A phenylalanine flanked by aliphatic side chains marked the largely helical site on the target, 4a-hydroxytetrahydrobiopterin dehydratase from Blepharisma stoltei. A 78-residue minibinder lay across it, mainly through its second and third helices.

Target sequence: MQINQYGLSIIKMLRKFASQVSLNQLKELKSLLPSWSVSHDSSELRKTFYFNNSQEAWDFVETVGKIAAKNQCPPAWSLSHNSVAIKFPPESKQELTNGQVWLASFMDKAGAHIKQDESMAD

Starting binder: DNFFKDLIKEVEKAQKDPDKTYSKALSLIKKIIKKVKEYVENNLVTEEDAKLVEKLLKEAEKLRKLAFKRLIEKAKKQ

In silico complex, binder last:
């Protein structure tokens, strides 16, 4: 199995391109969702939202849960007293979808809104 | 007639498909890289083939960028 100089050049181009695609994908997701953790292979998004109390965390879960159900893009999530940990996609081997990326953006807005209202009420 | 020209056409078709999501575009690109590697490992290639691969990879990067732009546009739609 011999590969000539043109075949070697192609293999080198493929390796460089694959690395660049991975790097560009990570940069693009970080720019869209700067407050989220993006896995090295860009297959997974994670964020933990912290609230002033458990009522805010429940309000967040209720608001986001209704939207996630309506749009059929549920996260994996965990509620712990005053924090909500989020993971997309919900199963590790699933593909990250456009809906999940959108919902992550929506969660940022919902979390900020809930904190503003609680601040005013207190 | 040419393996690499056919791959370029496949990528160009995907560029025009509005249903090609970001994840689907990345999956296609990974498949193309695998196909090109396997072809080169099993067939002698020419200088023209190497130039076609360079073009193929440029078109694949355009597909990736276009799919990302579509993702951003859909994310803004609420």
């Amino acid at each position: 199995m011999q590969i000539n100089q043109y075949g070697l050049s192609i293999i080198k181009m493929l390796r460089k391109f694959a690395s660049q695609v991975s790097l560009n994908q990570l940069k693009e997701l970080k720019s869209l969702l700067p407050s989220w953790s993006v896995s090295h292979d860009s297959s997974e998004l994670r964020k933990t939202f912290y609230f002033n109390n458990s009522q805010e965390a429940w309000d967040f879960v209720e608001t986001v849960g209704k939207i996630a159900a309506k749009n059929q893009c549920p996260p994996a999530w965990s509620l712990s007293h005053n924090s909500v940990a989020i993971k997309f996609p919900p199963e590790s081997k699933q593909e990250l979808t456009n809906g999940q990326v959108w919902l992550a953006s929506f969660m940022d807005k919902a979390g900020a809104h809930i904190k503003q209202d609680e601040s005013m009420a207190d | 007639d040419n393996f690499f020209k056919d791959l370029i056409k496949e990528v160009e078709k995907a560029q025009k498909d509005p249903d090609k999501t970001y994840s689907k575009a990345l999956s296609l690109i990974k498949k193309i890289i695998k196909k090109v590697k396997e072809y080169v490992e099993n067939n002698l290639v020419t200088e023209e083939d190497a130039k076609l691969v360079e073009k193929l990879l440029k078109e694949a990067e355009k597909l990736r960028k276009l799919a990302f732009k579509r993702l951003i546009e859909k994310a803004k739609k609420q």

All structures and shifts in binding were computed, not measured. Each step altered the running best, initially the starting binder. Residues below are the binder's unless labelled as the target's.

Step 1 combined Y22->G, T46->M and Q78->L. Y22, in helix 2, lay against target Q25 and hydrogen-bonded to target E28; the other two grazed target Y6 and W102, respectively. The variant was predicted to lose much of its affinity. No reliable complex emerged, perhaps because glycine removed the ring's contacts and loosened the helix.

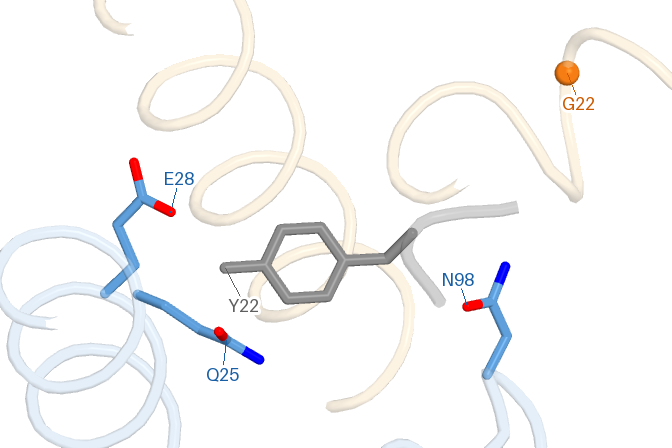
Y22->G overlaid on the earlier pose near target Q25, E28 and N98, with the old side chain gray, the new residue orange and target residues blue. Only one of the repeated predictions is pictured each time, with dashes for its possible hydrogen bonds; a bond that most other predictions lack is treated as absent in the text.

Step 2 made E47->D, R64->P and K74->L in helix 3. E47 touched target Y6, K74 skimmed target W102, and R64 met target V21 and N24 while salt-bridging target E28. Against the running best, predicted affinity fell sharply. The binder could not be placed reliably; proline probably both removed the charge pair and distorted the helix.

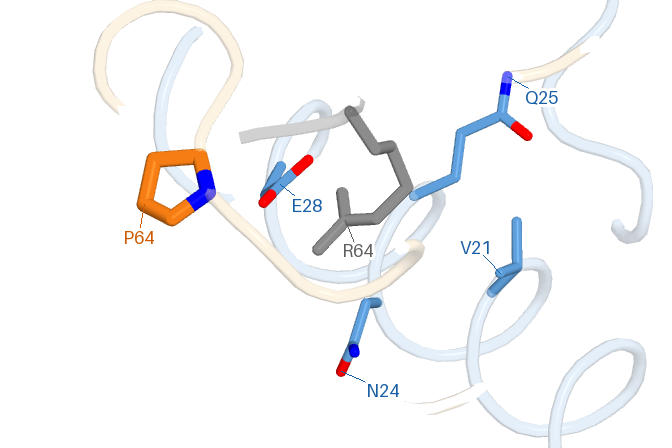
R64->P overlaid on the earlier pose near target V21, N24 and E28.

Step 3 paired A50->I, facing target I10, with K74->N, at the edge of target W102. The complex was expected to be about as stable as before. I50 additionally reached target Y6, without net benefit.

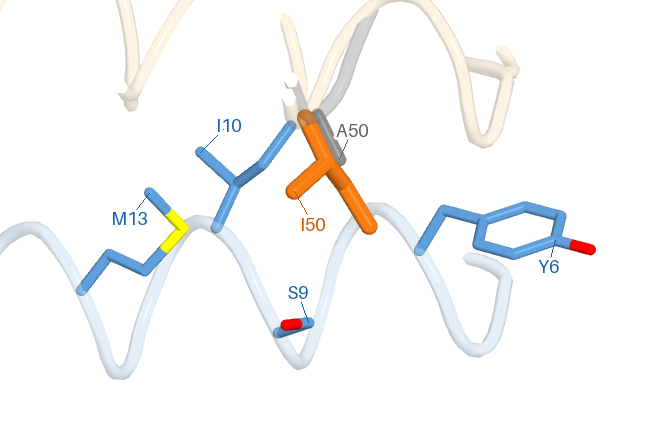
A50->I beside target Y6, I10 and M13.

Step 4 introduced K30->R, which had no lasting partner, and A50->V, facing target I10. The predicted consequence for binding was a gain, and both were carried forward. R30 hydrogen-bonded to target S22 and Q25, and V50 bridged target Y6 and I10. Since isoleucine had made the same contacts, arginine's hydrogen bonds were a plausible source, although neither change was isolated.

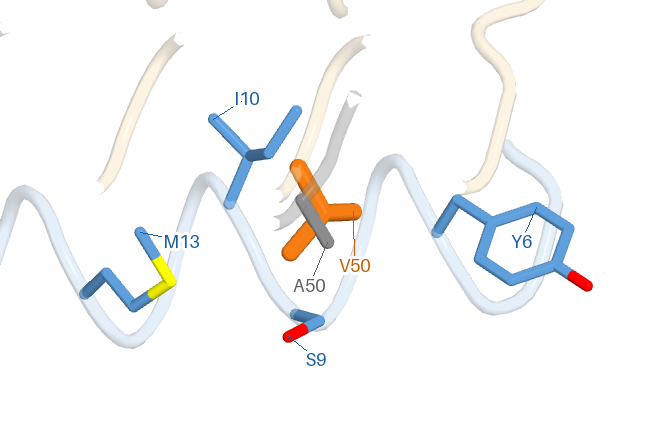
A50->V beside target Y6, I10 and M13.

Step 5 tested I33->F and L71->K. I33 rested on target L14, F17 and A18, and L71 on target L32, N98 and V101. The variant was predicted to lose affinity. F33 gave up target A18 and K71 retained only target N98, suggesting that a bulky ring or a charge suited these nonpolar patches poorly.

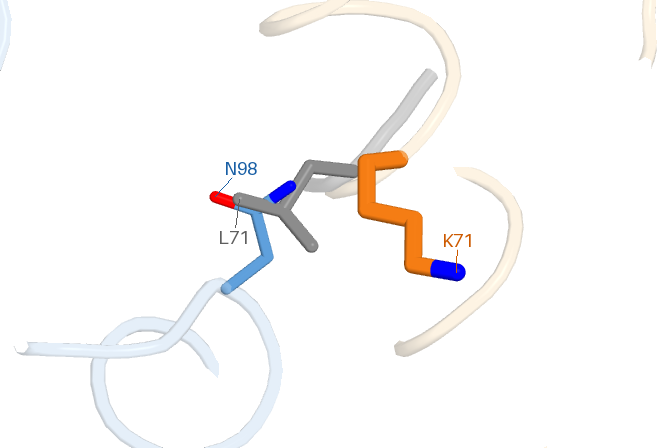
L71->K near target N98, with the old binder overlaid on the new pose.

Step 6 brought S23->Y, R30->I and T46->M. S23 hydrogen-bonded to the backbone of target L96, R30 bonded to target S22 and Q25, and T46 brushed target Y6. Together they greatly lowered modelled affinity, leaving no dependable pose. Isoleucine could not supply arginine's hydrogen bonds, and tyrosine may have been too large for serine's place.

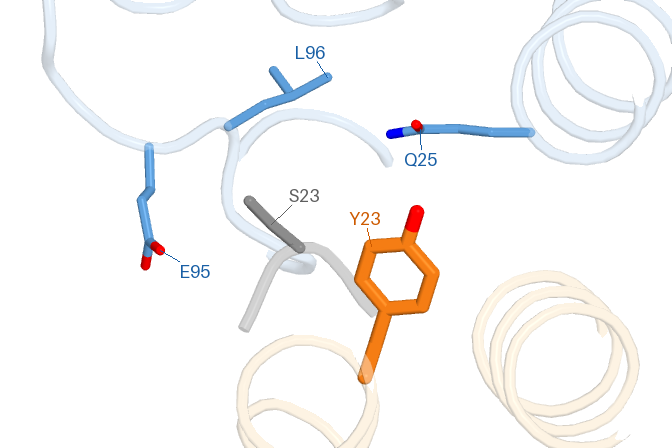
S23->Y overlaid on the earlier pose near target Q25, E95 and L96.

Step 7 joined L44->H, in the loop against target N4, with A60->V, against target F17. The computed complex was less stable. H44 made only glancing contacts, and V60 stayed on target F17, but R30 lost its hydrogen bonds. The added bulk may have nudged the helices.

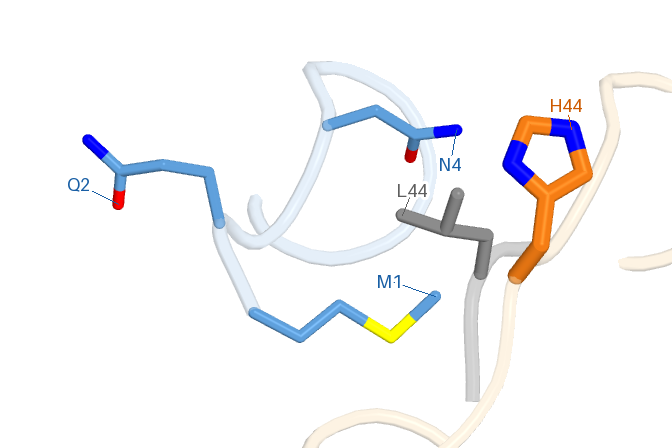
L44->H near target M1, Q2 and N4.

Step 8 comprised I33->T, E61->H and F68->M. I33 lay on target L14, F17 and A18, E61 on target F17, and F68 on target E28. The predicted result was a loss of binding. M68 kept its partner, but T33 lost target A18 and H61 hardly reached target F17, so thinner nonpolar coverage was a possible cause.

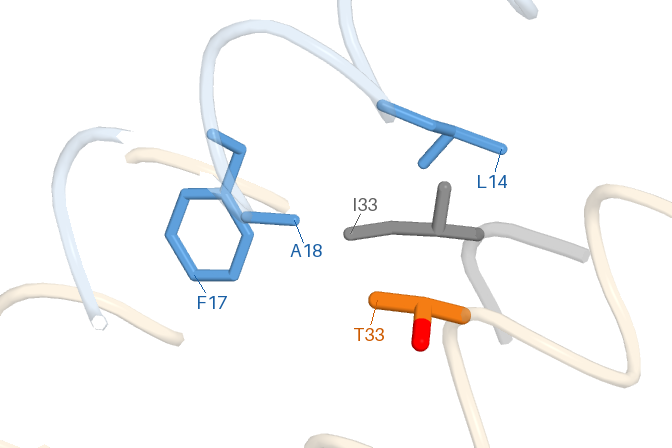
I33->T beside target L14, F17 and A18.

Step 9 applied S23->R, at the hydrogen bond to the target L96 backbone, and F68->K, against target E28. The variant was expected to bind far more weakly. R23 and K68 formed salt bridges with target E95 and E28, respectively, but the binder shifted and Y22 and R30 lost contacts. Matching charges apparently could not offset the displacement.

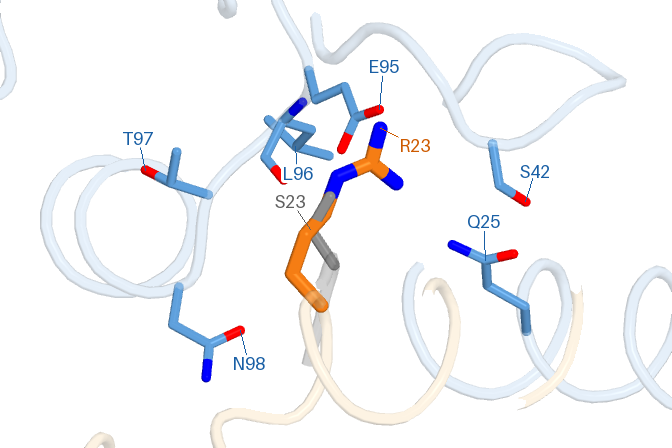
S23->R near target E95, L96, T97 and N98.

Step 10 combined D1->S, K37->I and L57->G. D1 had no regular partner, K37 grazed target I11 and L14, and L57 covered target M13 and F17. Predicted affinity rose, and this became the running best. I37 and V53 now pressed on target L14, while G57 scarcely met target F17. Better nonpolar packing there may have outweighed the lost leucine and glycine's usual cost to a helix.

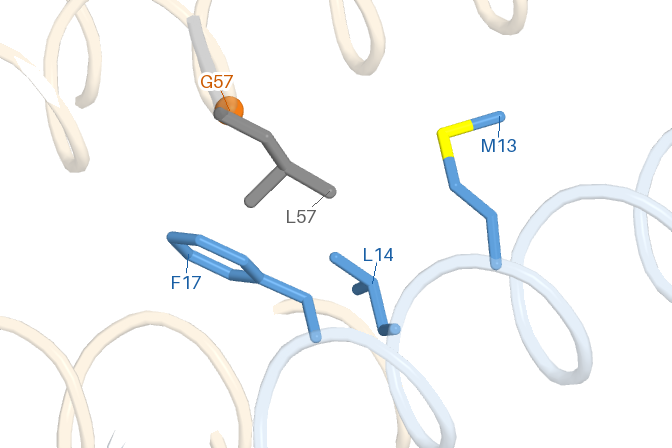
L57->G beside target M13, L14 and F17.

Step 11 made E47->K and F68->L, which faced target Y6 and E28, respectively. The modelled complex was about as stable as before. Both positions kept their partners, and L26 gained target V21, perhaps balancing the polar links that Y22 and R64 lost with target E28.

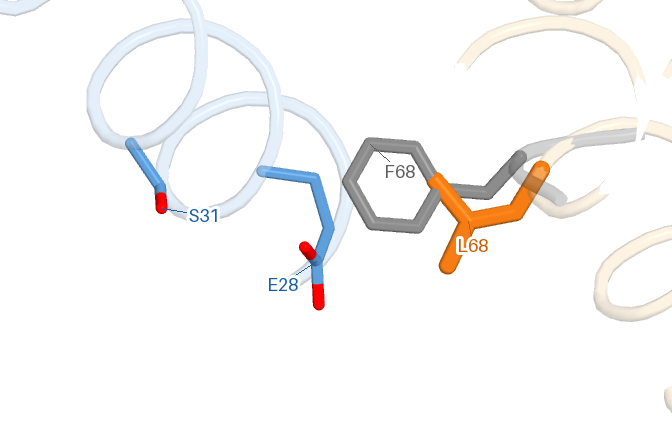
F68->L near target E28 and S31.

Step 12 tested E41->A, E47->Q and R64->Y. E41 skimmed target M1, I3 and I11, E47 touched target Y6, and R64 lay on target N24 and paired with target E28. The predicted consequence was a large loss of binding. Y64 reached target V21 and hydrogen-bonded to target N24, but the neutral ring seemed a poor substitute for arginine.

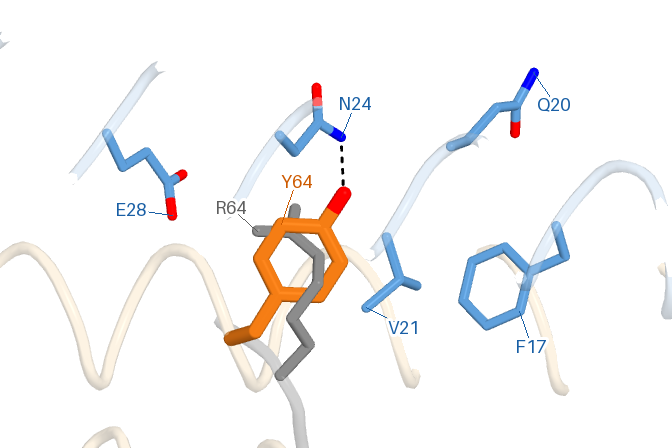
R64->Y near target V21, N24 and E28.

Step 13 introduced N43->G, R64->K and F68->N. N43 brushed target M1, R64 engaged target N24 and E28, and F68 also leaned on that glutamate. The variant was predicted to lose much affinity, and no trustworthy pose was found. Keeping a positive charge at position 64 was evidently not enough alongside the other changes.

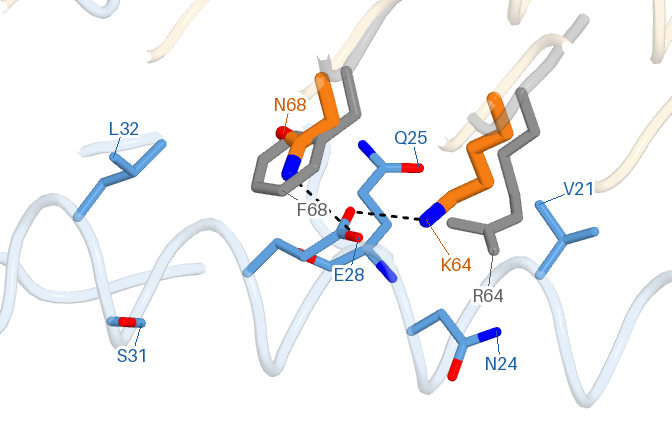
R64->K and F68->N near target N24, E28 and L32.

Step 14 paired E54->D, against target M13, with R64->M, against target N24 and E28. Relative to the running best, computed affinity dropped steeply. The shorter D54 hardly reached target M13 and M64 held no lasting contact, so lost reach and lost charge may both have mattered.

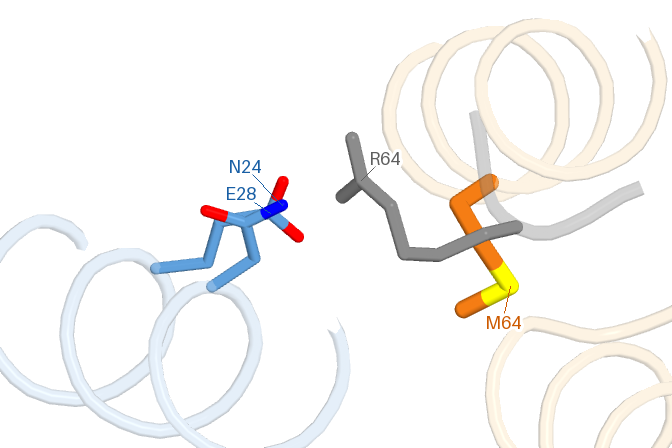
R64->M near target N24 and E28.

Step 15 joined F68->L, against target E28, with E73->K, which lacked a steady partner. The complex was predicted to be more stable, and both were kept. L68 stayed on target E28, K73 remained unengaged, S23 regained its bond to the target L96 backbone, and L26 met target V21. The contacts did not clearly explain the contrast with step 11.

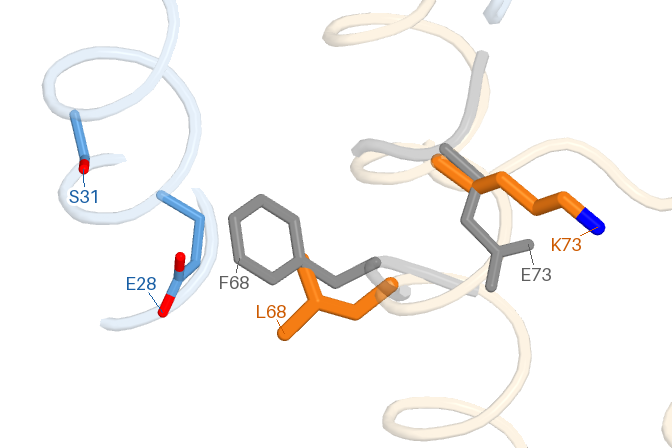
F68->L and E73->K, shown with target E28 and S31.

Step 16 comprised T46->S, E47->K and A60->I. T46 grazed target Y6, E47 rested on it, and A60 faced target F17. The modelled effect on binding was a large loss. All three kept their partners, but I29 left target F17. As with valine in step 7, a larger residue at position 60 may have crowded this region.

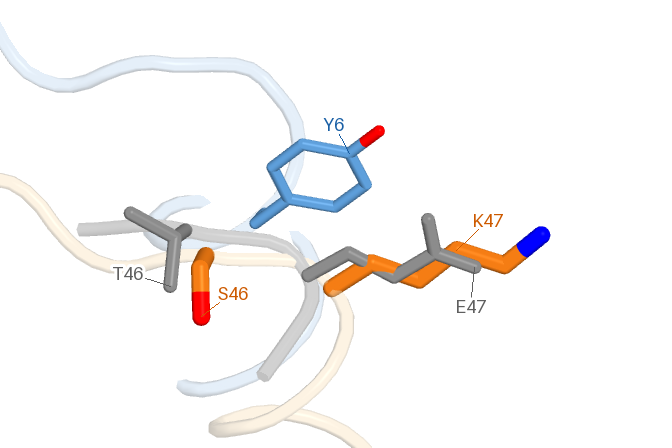
E47->K and T46->S near target Y6.

Step 17 applied E47->K, A67->T and A75->I. E47 touched target Y6, A67 had no stable contact, and A75 only skirted target L32, V101, W102 and S105. The variant was predicted to gain affinity and became the running best. I75 settled against target L32, W102 and S105, with a backbone hydrogen bond to target K109, while S23 gained bonds to target N98. K47 and T67 added no contacts, making better filling of this largely nonpolar patch the likeliest explanation.

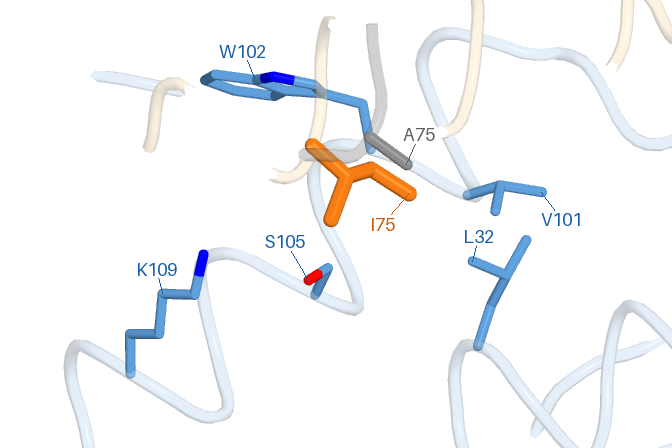
A75->I among target L32, W102, S105 and K109.

Step 18 made T21->Q, K47->I and V53->W. T21 lay on target N98, K47 on target Y6, and V53 among target I10, M13 and L14. The changes lowered predicted affinity severely. W53 retained only target I10, the other two loosened their contacts, and the binder moved, probably because the indole did not fit valine's space.

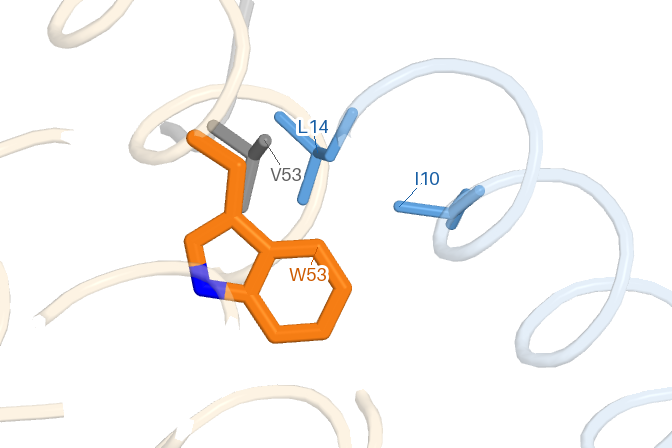
V53->W near target I10 and L14, with the old binder overlaid on the new pose.

Step 19 paired N42->M, which brushed target M1, with L44->S, against target N4. The complex was expected to remain about as stable, and neither change was kept. Closer contact between M42 and target M1 may have offset the weaker contact of S44.

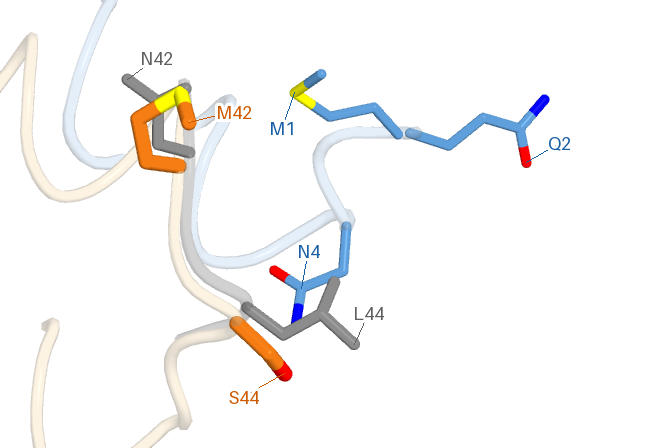
L44->S and N42->M near target M1, Q2 and N4.

The best design overall came from step 17 and was predicted to bind far better than the start, with a confidently modelled interface. It carried D1->S, K30->R, K37->I, E47->K, A50->V, L57->G, A67->T, F68->L, E73->K and A75->I.

Final binder: SNFFKDLIKEVEKAQKDPDKTYSKALSLIRKIIKKVIEYVENNLVTKEDVKLVEKLGKEAEKLRKLTLKRLIKKIKKQ

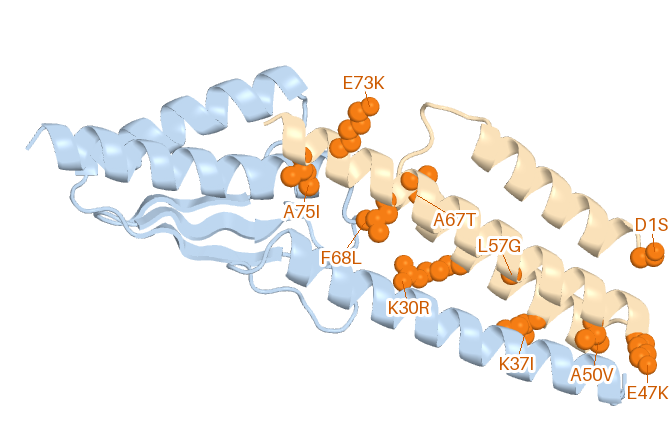
The final complex, with the target pale blue, the binder pale orange and side chains differing from the start as orange spheres.

The predictions favored aliphatic side chains along the target's nonpolar stripe of Y6, I10, M13, L14 and F17, supplied by binder I29, I33, V36, I37, V40, V50, V53 and a small A60. A second patch, around target L32 and W102, suited binder L71 and I75. The polar surface favored a small hydrogen-bonding S23 beside target L96 and N98, R30 reaching target S22 and Q25, and R64 near target N24 and E28. Every variant replacing R64 fared far worse, although its salt bridge was absent from the final model. Because changes always came in groups, these assignments remained inferences. On that footing, the predictions favored keeping both arginines and avoiding bulk at binder positions 23, 53 and 60, an aromatic or polar residue at 33, a charge at 71, and proline within helix 3.